Side-chain edits in a minibinder against a Flavobacteriaceae DUF4168 protein

The target was a DUF4168 domain-containing protein from Flavobacteriaceae. Its site was a helical surface of aromatic and aliphatic side chains, interspersed with amides, lysines and arginines.

Target sequence: MKKIVLAVLFMLTATVTFGQNKWQQKKIDYFVEAAAKEFKLDKKQTNKLLKVRATYFLEYMEIVKKAKSGAITPEEKKSQINAHNQKFNANLKAITGTDNVQPFLVRMRDELKNVK

Starting 64-residue minibinder: SKFEEEKRILEEMIEELERIVEVVRKEAERSGSKRLAKILKALEEQLFKLLFLFWDFQIVMQNQ

The two are predicted to dock like this:
Amino acid sequence: MKKIVLAVLFMLTATVTFGQNKWQQKKIDYFVEAAAKEFKLDKKQTNKLLKVRATYFLEYMEIVKKAKSGAITPEEKKSQINAHNQKFNANLKAITGTDNVQPFLVRMRDELKNVK
Amino acid sequence: SKFEEEKRILEEMIEELERIVEVVRKEAERSGSKRLAKILKALEEQLFKLLFLFWDFQIVMQNQ
Repeated sequence: MKKIVLAVLFMLTATVTFGQNKWQQKKIDYFVEAAAKEFKLDKKQTNKLLKVRATYFLEYMEIVKKAKSGAITPEEKKSQINAHNQKFNANLKAITGTDNVQPFLVRMRDELKNVK
Repeated sequence: SKFEEEKRILEEMIEELERIVEVVRKEAERSGSKRLAKILKALEEQLFKLLFLFWDFQIVMQNQ
């Protein structure tokens, strides 16, 4: 009984994280739709970007979680996030077929603040 | 710059919220309070939103 309650609380914590998925999904969809328009992505490129954006956000959150738990140091956190973000940007360039993604990323930073 | 200042402010907000979350988490665990557990859940949801926004700031900075 008590072990089942703990398992439920753990799943509710995970559900709380995914309970914000509605806002997360709106932000992911906005980014991907804007990229598809900006870079004229076909369906395969768009679907790949959708998966990459969602996956890389979850991986970013895992790095933050490890740092908070003490599993990695603040310096390791910074290094891992930098490497992770370099990989995201490289995937964005590979999917879009252009190295010139910075103006789009600047626009997205500003526009995503307003997505509800 | 203005962008770097916004990023710094957001980072400070995240750090302060993380401290609040930890205090509430420890008290919720100690007391068993259902009210504190609900407050903790709401605070963790806000922290999640700020971390998502902060990630977009970090991605922009990475291209320098």

The binder's second helix made most of the starting contacts, spanning target Trp23, Phe57, Tyr60, Phe88 and Leu105. All structures were computed, and every statement about binding is a prediction from the modelled interface, not a measurement.

1. Changing binder leucine 51 to tyrosine and phenylalanine 57 to leucine gave a far better predicted binder, and both edits were kept. Tyr51 retained packing on target Met61 and Val64 and exchanged a backbone hydrogen bond with Tyr60 for a hydrogen bond to Lys68. Leu57 still lay against target Arg109. Tyrosine's longer reach and polar tip may have helped, but neither edit was tested alone.

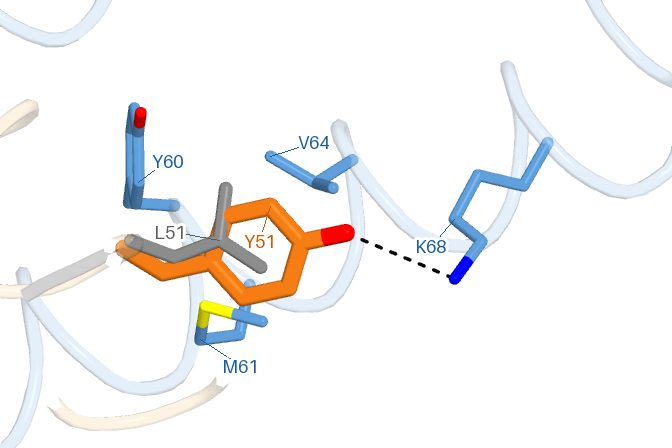
Leucine 51 to tyrosine, with the old side chain gray, the new one orange, and target Tyr60, Met61, Val64 and Lys68 blue. The close-ups each come from a single predicted structure, whose polar contacts are dashed; a bond that most other predictions lack is treated as absent in the text.

2. With phenylalanine 48 changed to tryptophan, the modelled interaction got stronger, and the edit was carried forward. Phenylalanine had touched target Trp23 and Met61; tryptophan also reached Phe57 and Lys65. The larger ring probably covered this mostly nonpolar patch more fully.

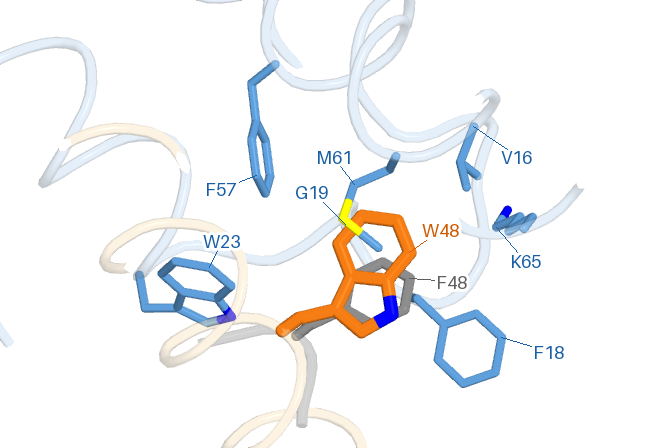
Phenylalanine 48 to tryptophan, beside target Trp23, Phe57, Met61 and Lys65.

3. Editing phenylalanine 3 to tyrosine and phenylalanine 54 to lysine produced a better predicted binder, which became the best design so far. Either ring at position 3 only grazed target Val106. Lys54 gave up marginal contact with target Tyr60 and sat near the similarly charged Lys77. These contacts did not explain the gain.

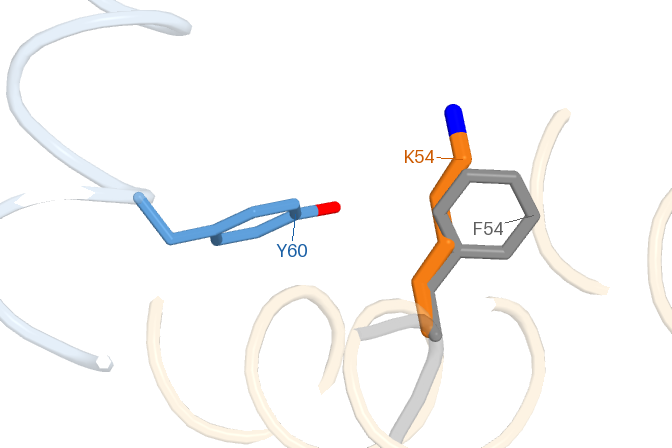
Phenylalanine 54 to lysine, beside target Tyr60.

4. Changing phenylalanine 52 to glutamate and asparagine 63 to methionine made the modelled interaction much weaker. The variant could not be placed reliably. Phe52 had nestled among target Trp23, Lys27, Ile28, Arg53 and Phe57, and Asn63 had hydrogen-bonded to target Asn89. Burying a charge, losing that bond, or both could have been responsible.

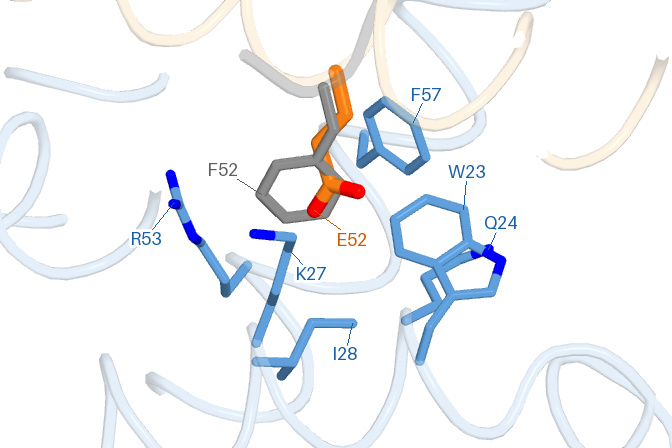
Phenylalanine 52 to glutamate, overlaid on the earlier pose near target Trp23, Ile28 and Phe57.

5. Lysine 54 to isoleucine, with tryptophan 55 to isoleucine, gave a far poorer predicted binder. Trp55 had packed against target Arg53, Tyr56, Phe57, Tyr60 and Phe88 and hydrogen-bonded to Asn85. Ile55 lost target Arg53, Phe88 and that bond, suggesting an underfilled pocket, while Ile54 only brushed target Tyr60.

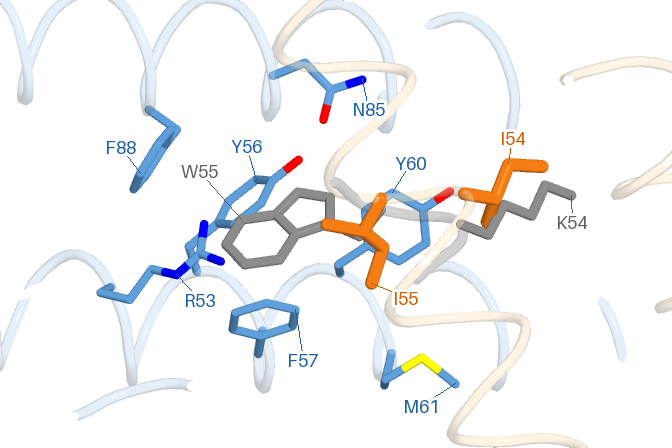
Lysine 54 and tryptophan 55 each to isoleucine, with target Tyr56, Tyr60, Asn85 and Phe88.

6. When isoleucine 59 was changed to tyrosine, the modelled interaction got much weaker. No dependable pose emerged. Isoleucine had fitted against target Asn85, Phe88 and Leu105, a space probably too tight for a long, rigid ring.

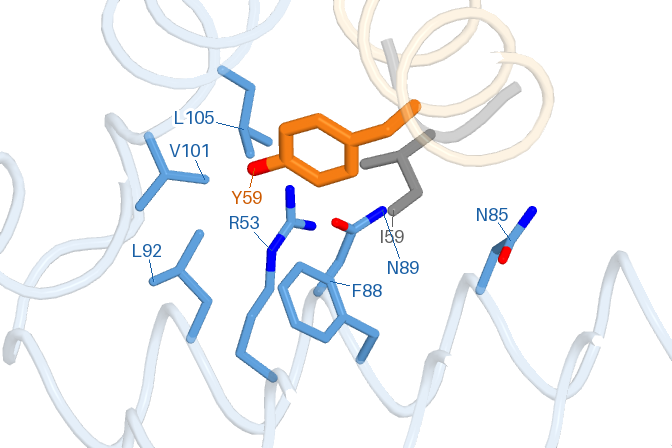
Isoleucine 59 to tyrosine, overlaid on the earlier pose near target Asn85, Phe88 and Leu105.

7. The variant taking phenylalanine 52 to tyrosine and tryptophan 55 to tyrosine was a far poorer predicted binder. The pose shifted, with position 52 losing target Ile28 and Arg53, and position 55 losing target Arg53, Phe88 and the Asn85 hydrogen bond. Keeping both positions aromatic was apparently not enough.

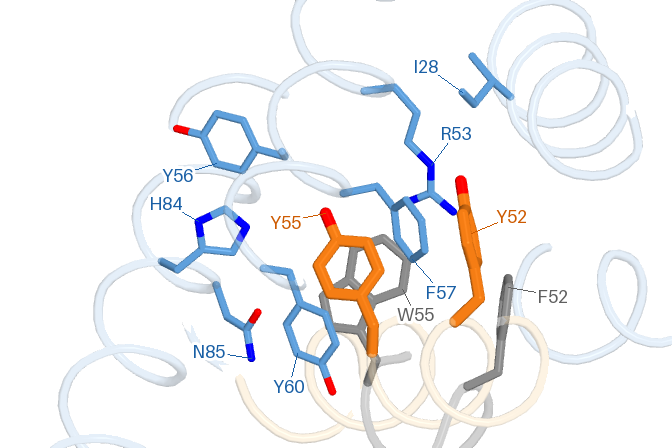
Phenylalanine 52 and tryptophan 55 each to tyrosine, with target Ile28, Arg53, Phe57 and Asn85.

8. Changing glutamate 45 to aspartate and valine 60 to phenylalanine greatly weakened the modelled interaction. The shorter Asp45 no longer reached target Trp23. Phe60 kept target Leu105 and Arg109 but lost Val106 and the backbone hydrogen bond to Gln102, perhaps because its bulk prevented a close approach.

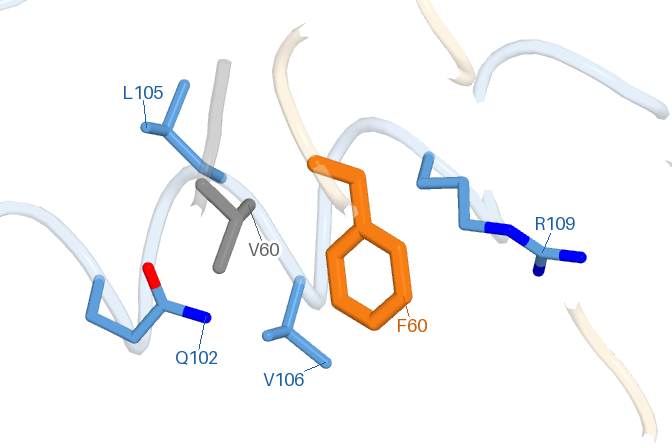
Valine 60 to phenylalanine, with target Gln102, Leu105, Val106 and Arg109.

9. Tryptophan 48 to aspartate, paired with lysine 49 to methionine, yielded a poorer predicted binder. Asp48 left target Trp23 and scarcely met Phe57 and Met61. Met49 kept target Trp23 and added Gln24 and Lys27, which seemingly could not make up for the missing ring.

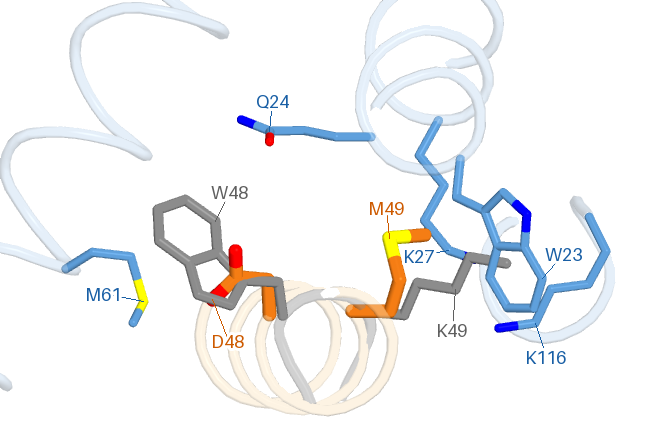
Tryptophan 48 to aspartate and lysine 49 to methionine, with the old binder overlaid on the new pose near target Trp23, Lys27 and Met61.

10. After tryptophan 55 to phenylalanine and glutamine 58 to phenylalanine, the modelled interaction was far weaker. Phe55 lacked the contacts with target Arg53, Asn85 and Phe88. Phe58 packed on target Tyr60 and Ile81 in place of glutamine's hydrogen bond to Tyr60. Each edit removed a polar anchor, so either may have contributed.

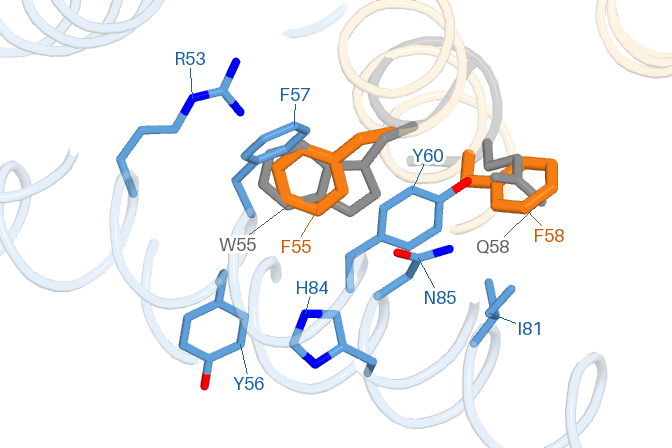
Tryptophan 55 and glutamine 58 each to phenylalanine, with target Tyr60, Ile81 and Asn85.

11. The single edit of tryptophan 55 to arginine gave a much poorer predicted binder. Its placement was uncertain. Arginine probably could not reproduce the ring's fit among the target's aromatics, and it would bring positive charge near target Arg53.

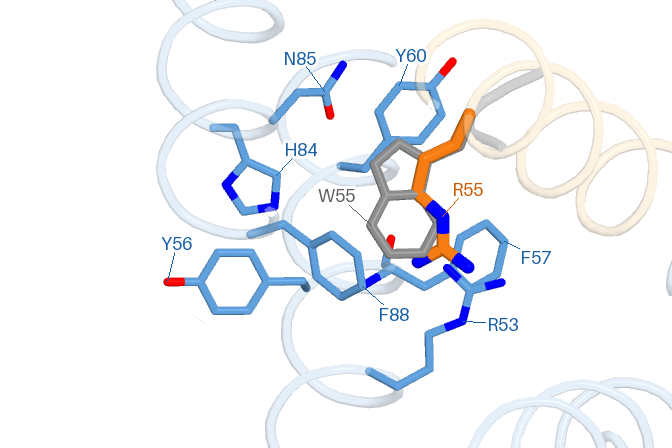
Tryptophan 55 to arginine, overlaid on the earlier pose near target Arg53, Tyr56, Tyr60 and Phe88.

12. With glutamate 45 changed to leucine and glutamine 62 to isoleucine, the modelled interaction got weaker. Leu45 added target Gln20 to its Trp23 contact, but binder Trp48 lost hold of that tryptophan. Ile62 touched target Asn82 and Gln86 without glutamine's hydrogen bond to the Asn82 backbone, plausibly a poor exchange on a polar surface.

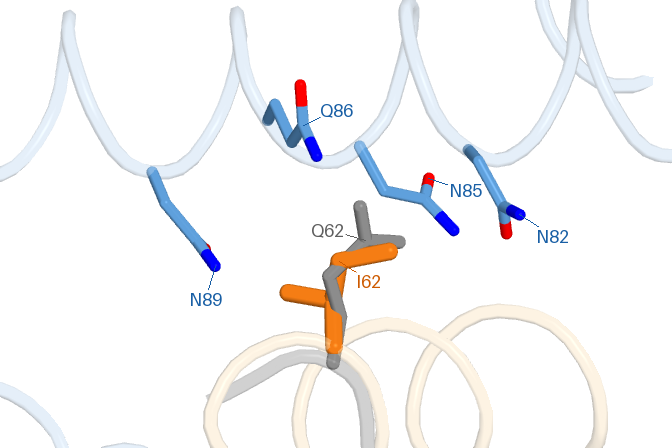
Glutamine 62 to isoleucine, with target Asn82, Asn85, Gln86 and Asn89.

13. Glutamine 62 to arginine alone made a far poorer predicted binder. The complex had no reliable pose. The longer, charged side chain may have been unable to fit where glutamine had bonded to the backbone of target Asn82.

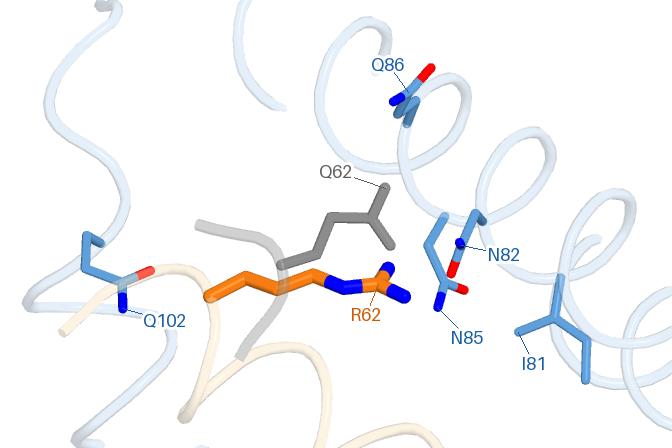
Glutamine 62 to arginine, overlaid on the earlier pose near target Asn82, Asn85 and Gln86.

14. Editing tryptophan 55 to leucine and aspartate 56 to phenylalanine left the modelled interaction much weaker. No trustworthy arrangement was found. The edits removed both the ring that rested on target Arg53 and the acid that formed a salt bridge with it, and their effects could not be separated.

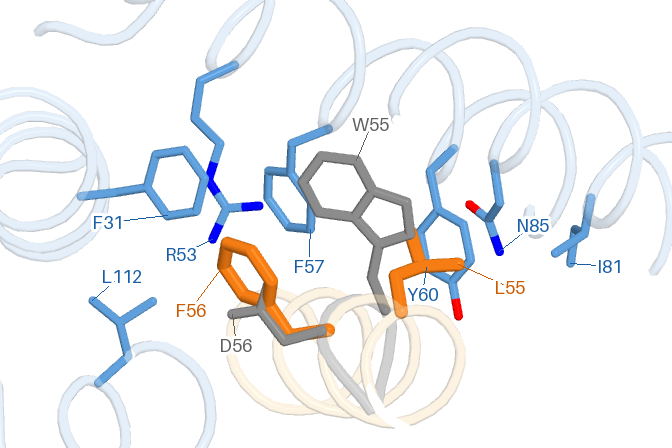
Tryptophan 55 to leucine and aspartate 56 to phenylalanine, overlaid on the earlier pose near target Arg53, Phe57 and Tyr60.

15. Tryptophan 55 to glutamate, together with glutamine 62 to glutamate, produced a far poorer predicted binder. Glu55 hydrogen-bonded to target Tyr56 and Asn85 but lost Arg53, Phe57 and Phe88. Glu62, whose side chain lacks a donor, lost the bond to target Asn82. Polar contacts at position 55 apparently did not offset these losses.

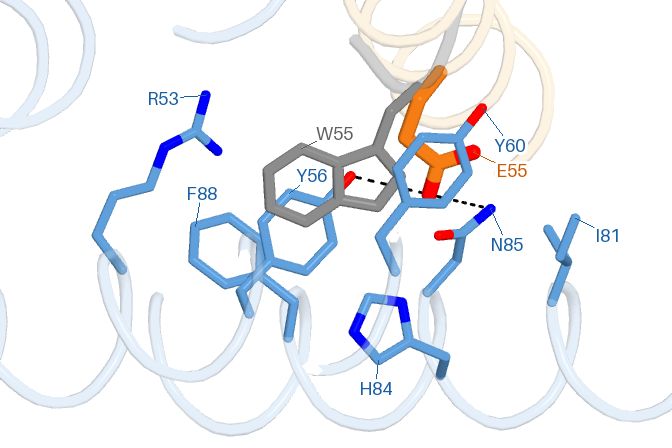
Tryptophan 55 to glutamate, with target Tyr56, Tyr60, Asn85 and Phe88.

16. Changing glutamate 45 to phenylalanine and isoleucine 59 to leucine weakened the modelled interaction. Phe45 spread over target Gly19, Gln20 and Trp23, while binder Trp48 again lost that tryptophan. Leu59 kept target Asn85 and Phe88 but not Leu105. Either the rearranged packing or the altered branching could have mattered.

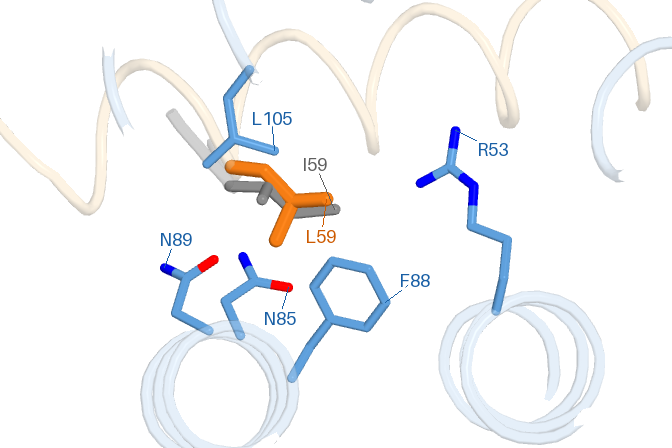
Isoleucine 59 to leucine, with target Asn85, Phe88 and Leu105.

17. The variant combining lysine 49 to serine with valine 60 to glutamate was a much poorer predicted binder. Its position on the target was unresolved. Serine was probably too short to reach target Trp23 as lysine had, and glutamate would put a charge where valine had met target Leu105 and Val106.

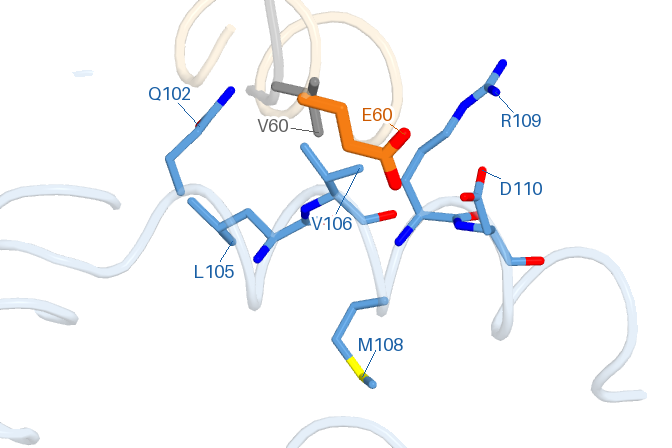
Valine 60 to glutamate, overlaid on the earlier pose near target Leu105, Val106 and Arg109.

18. With lysine 54 changed to tryptophan and tryptophan 55 to asparagine, the modelled interaction got weaker. Asn55 hydrogen-bonded to target Tyr56 and Asn85 but packed only on Tyr60. Trp54 removed the charge near target Lys77 and reached Ile81, which may be why the decline was smaller than with other replacements of Trp55.

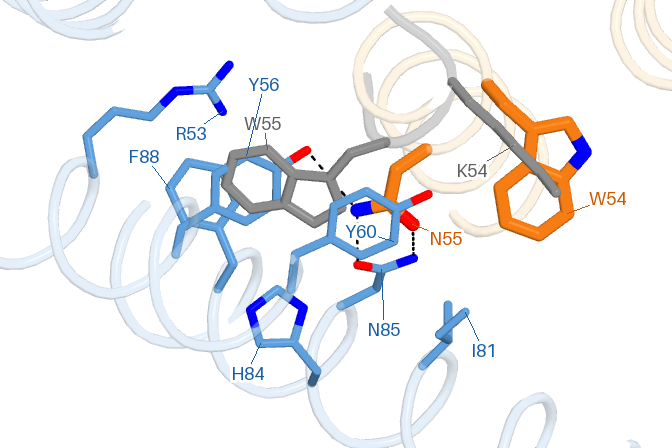
Lysine 54 to tryptophan and tryptophan 55 to asparagine, with target Tyr56, Tyr60, Ile81 and Asn85.

The best design overall was variant 3, a far better predicted binder than the start. It carried Tyr3, Trp48, Tyr51, Lys54 and Leu57. In its final model, Tyr51 packed on target Tyr60, Met61 and Val64, while target Lys68 formed a salt bridge with binder Glu18 instead of bonding to the tyrosine.

Final sequence: SKYEEEKRILEEMIEELERIVEVVRKEAERSGSKRLAKILKALEEQLWKLYFLKWDLQIVMQNQ

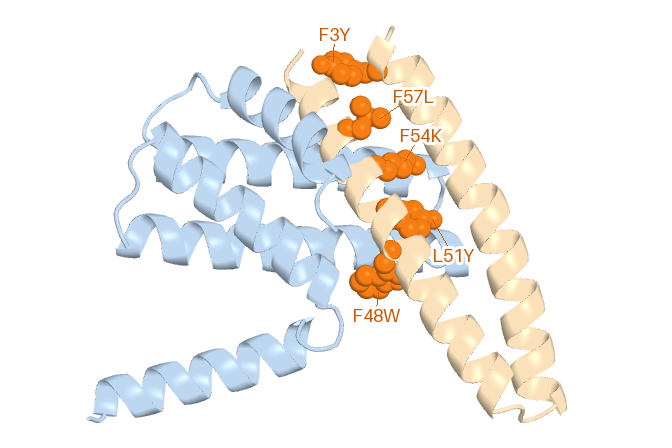
The final complex, with the target pale blue, the binder pale orange, and side chains differing from the start as orange spheres.

For this target, the predictions favored a binder helix with large aromatics followed by compact aliphatics. They favored tryptophan at 55, combining broad packing with a hydrogen bond to target Asn85, and tryptophan at 48 and phenylalanine at 52 against target Trp23 and Phe57. Isoleucine at 59 and valine at 60 suited the surface around target Leu105, and glutamine at 62 suited target Asn82. Tyrosine at 51, aspartate at 56 and glutamine at 58 added packing, a salt bridge and a hydrogen bond, respectively. Only positions 48, 55, 59 and 62 were edited alone, so the other preferences were less certain.

The predictions argued against replacing binder Trp55, even with another aromatic, or exchanging the amide at 62. They also disfavored variants with rings at 59 or 60, or acids at 48, 52 or 60, despite the site's many positive charges.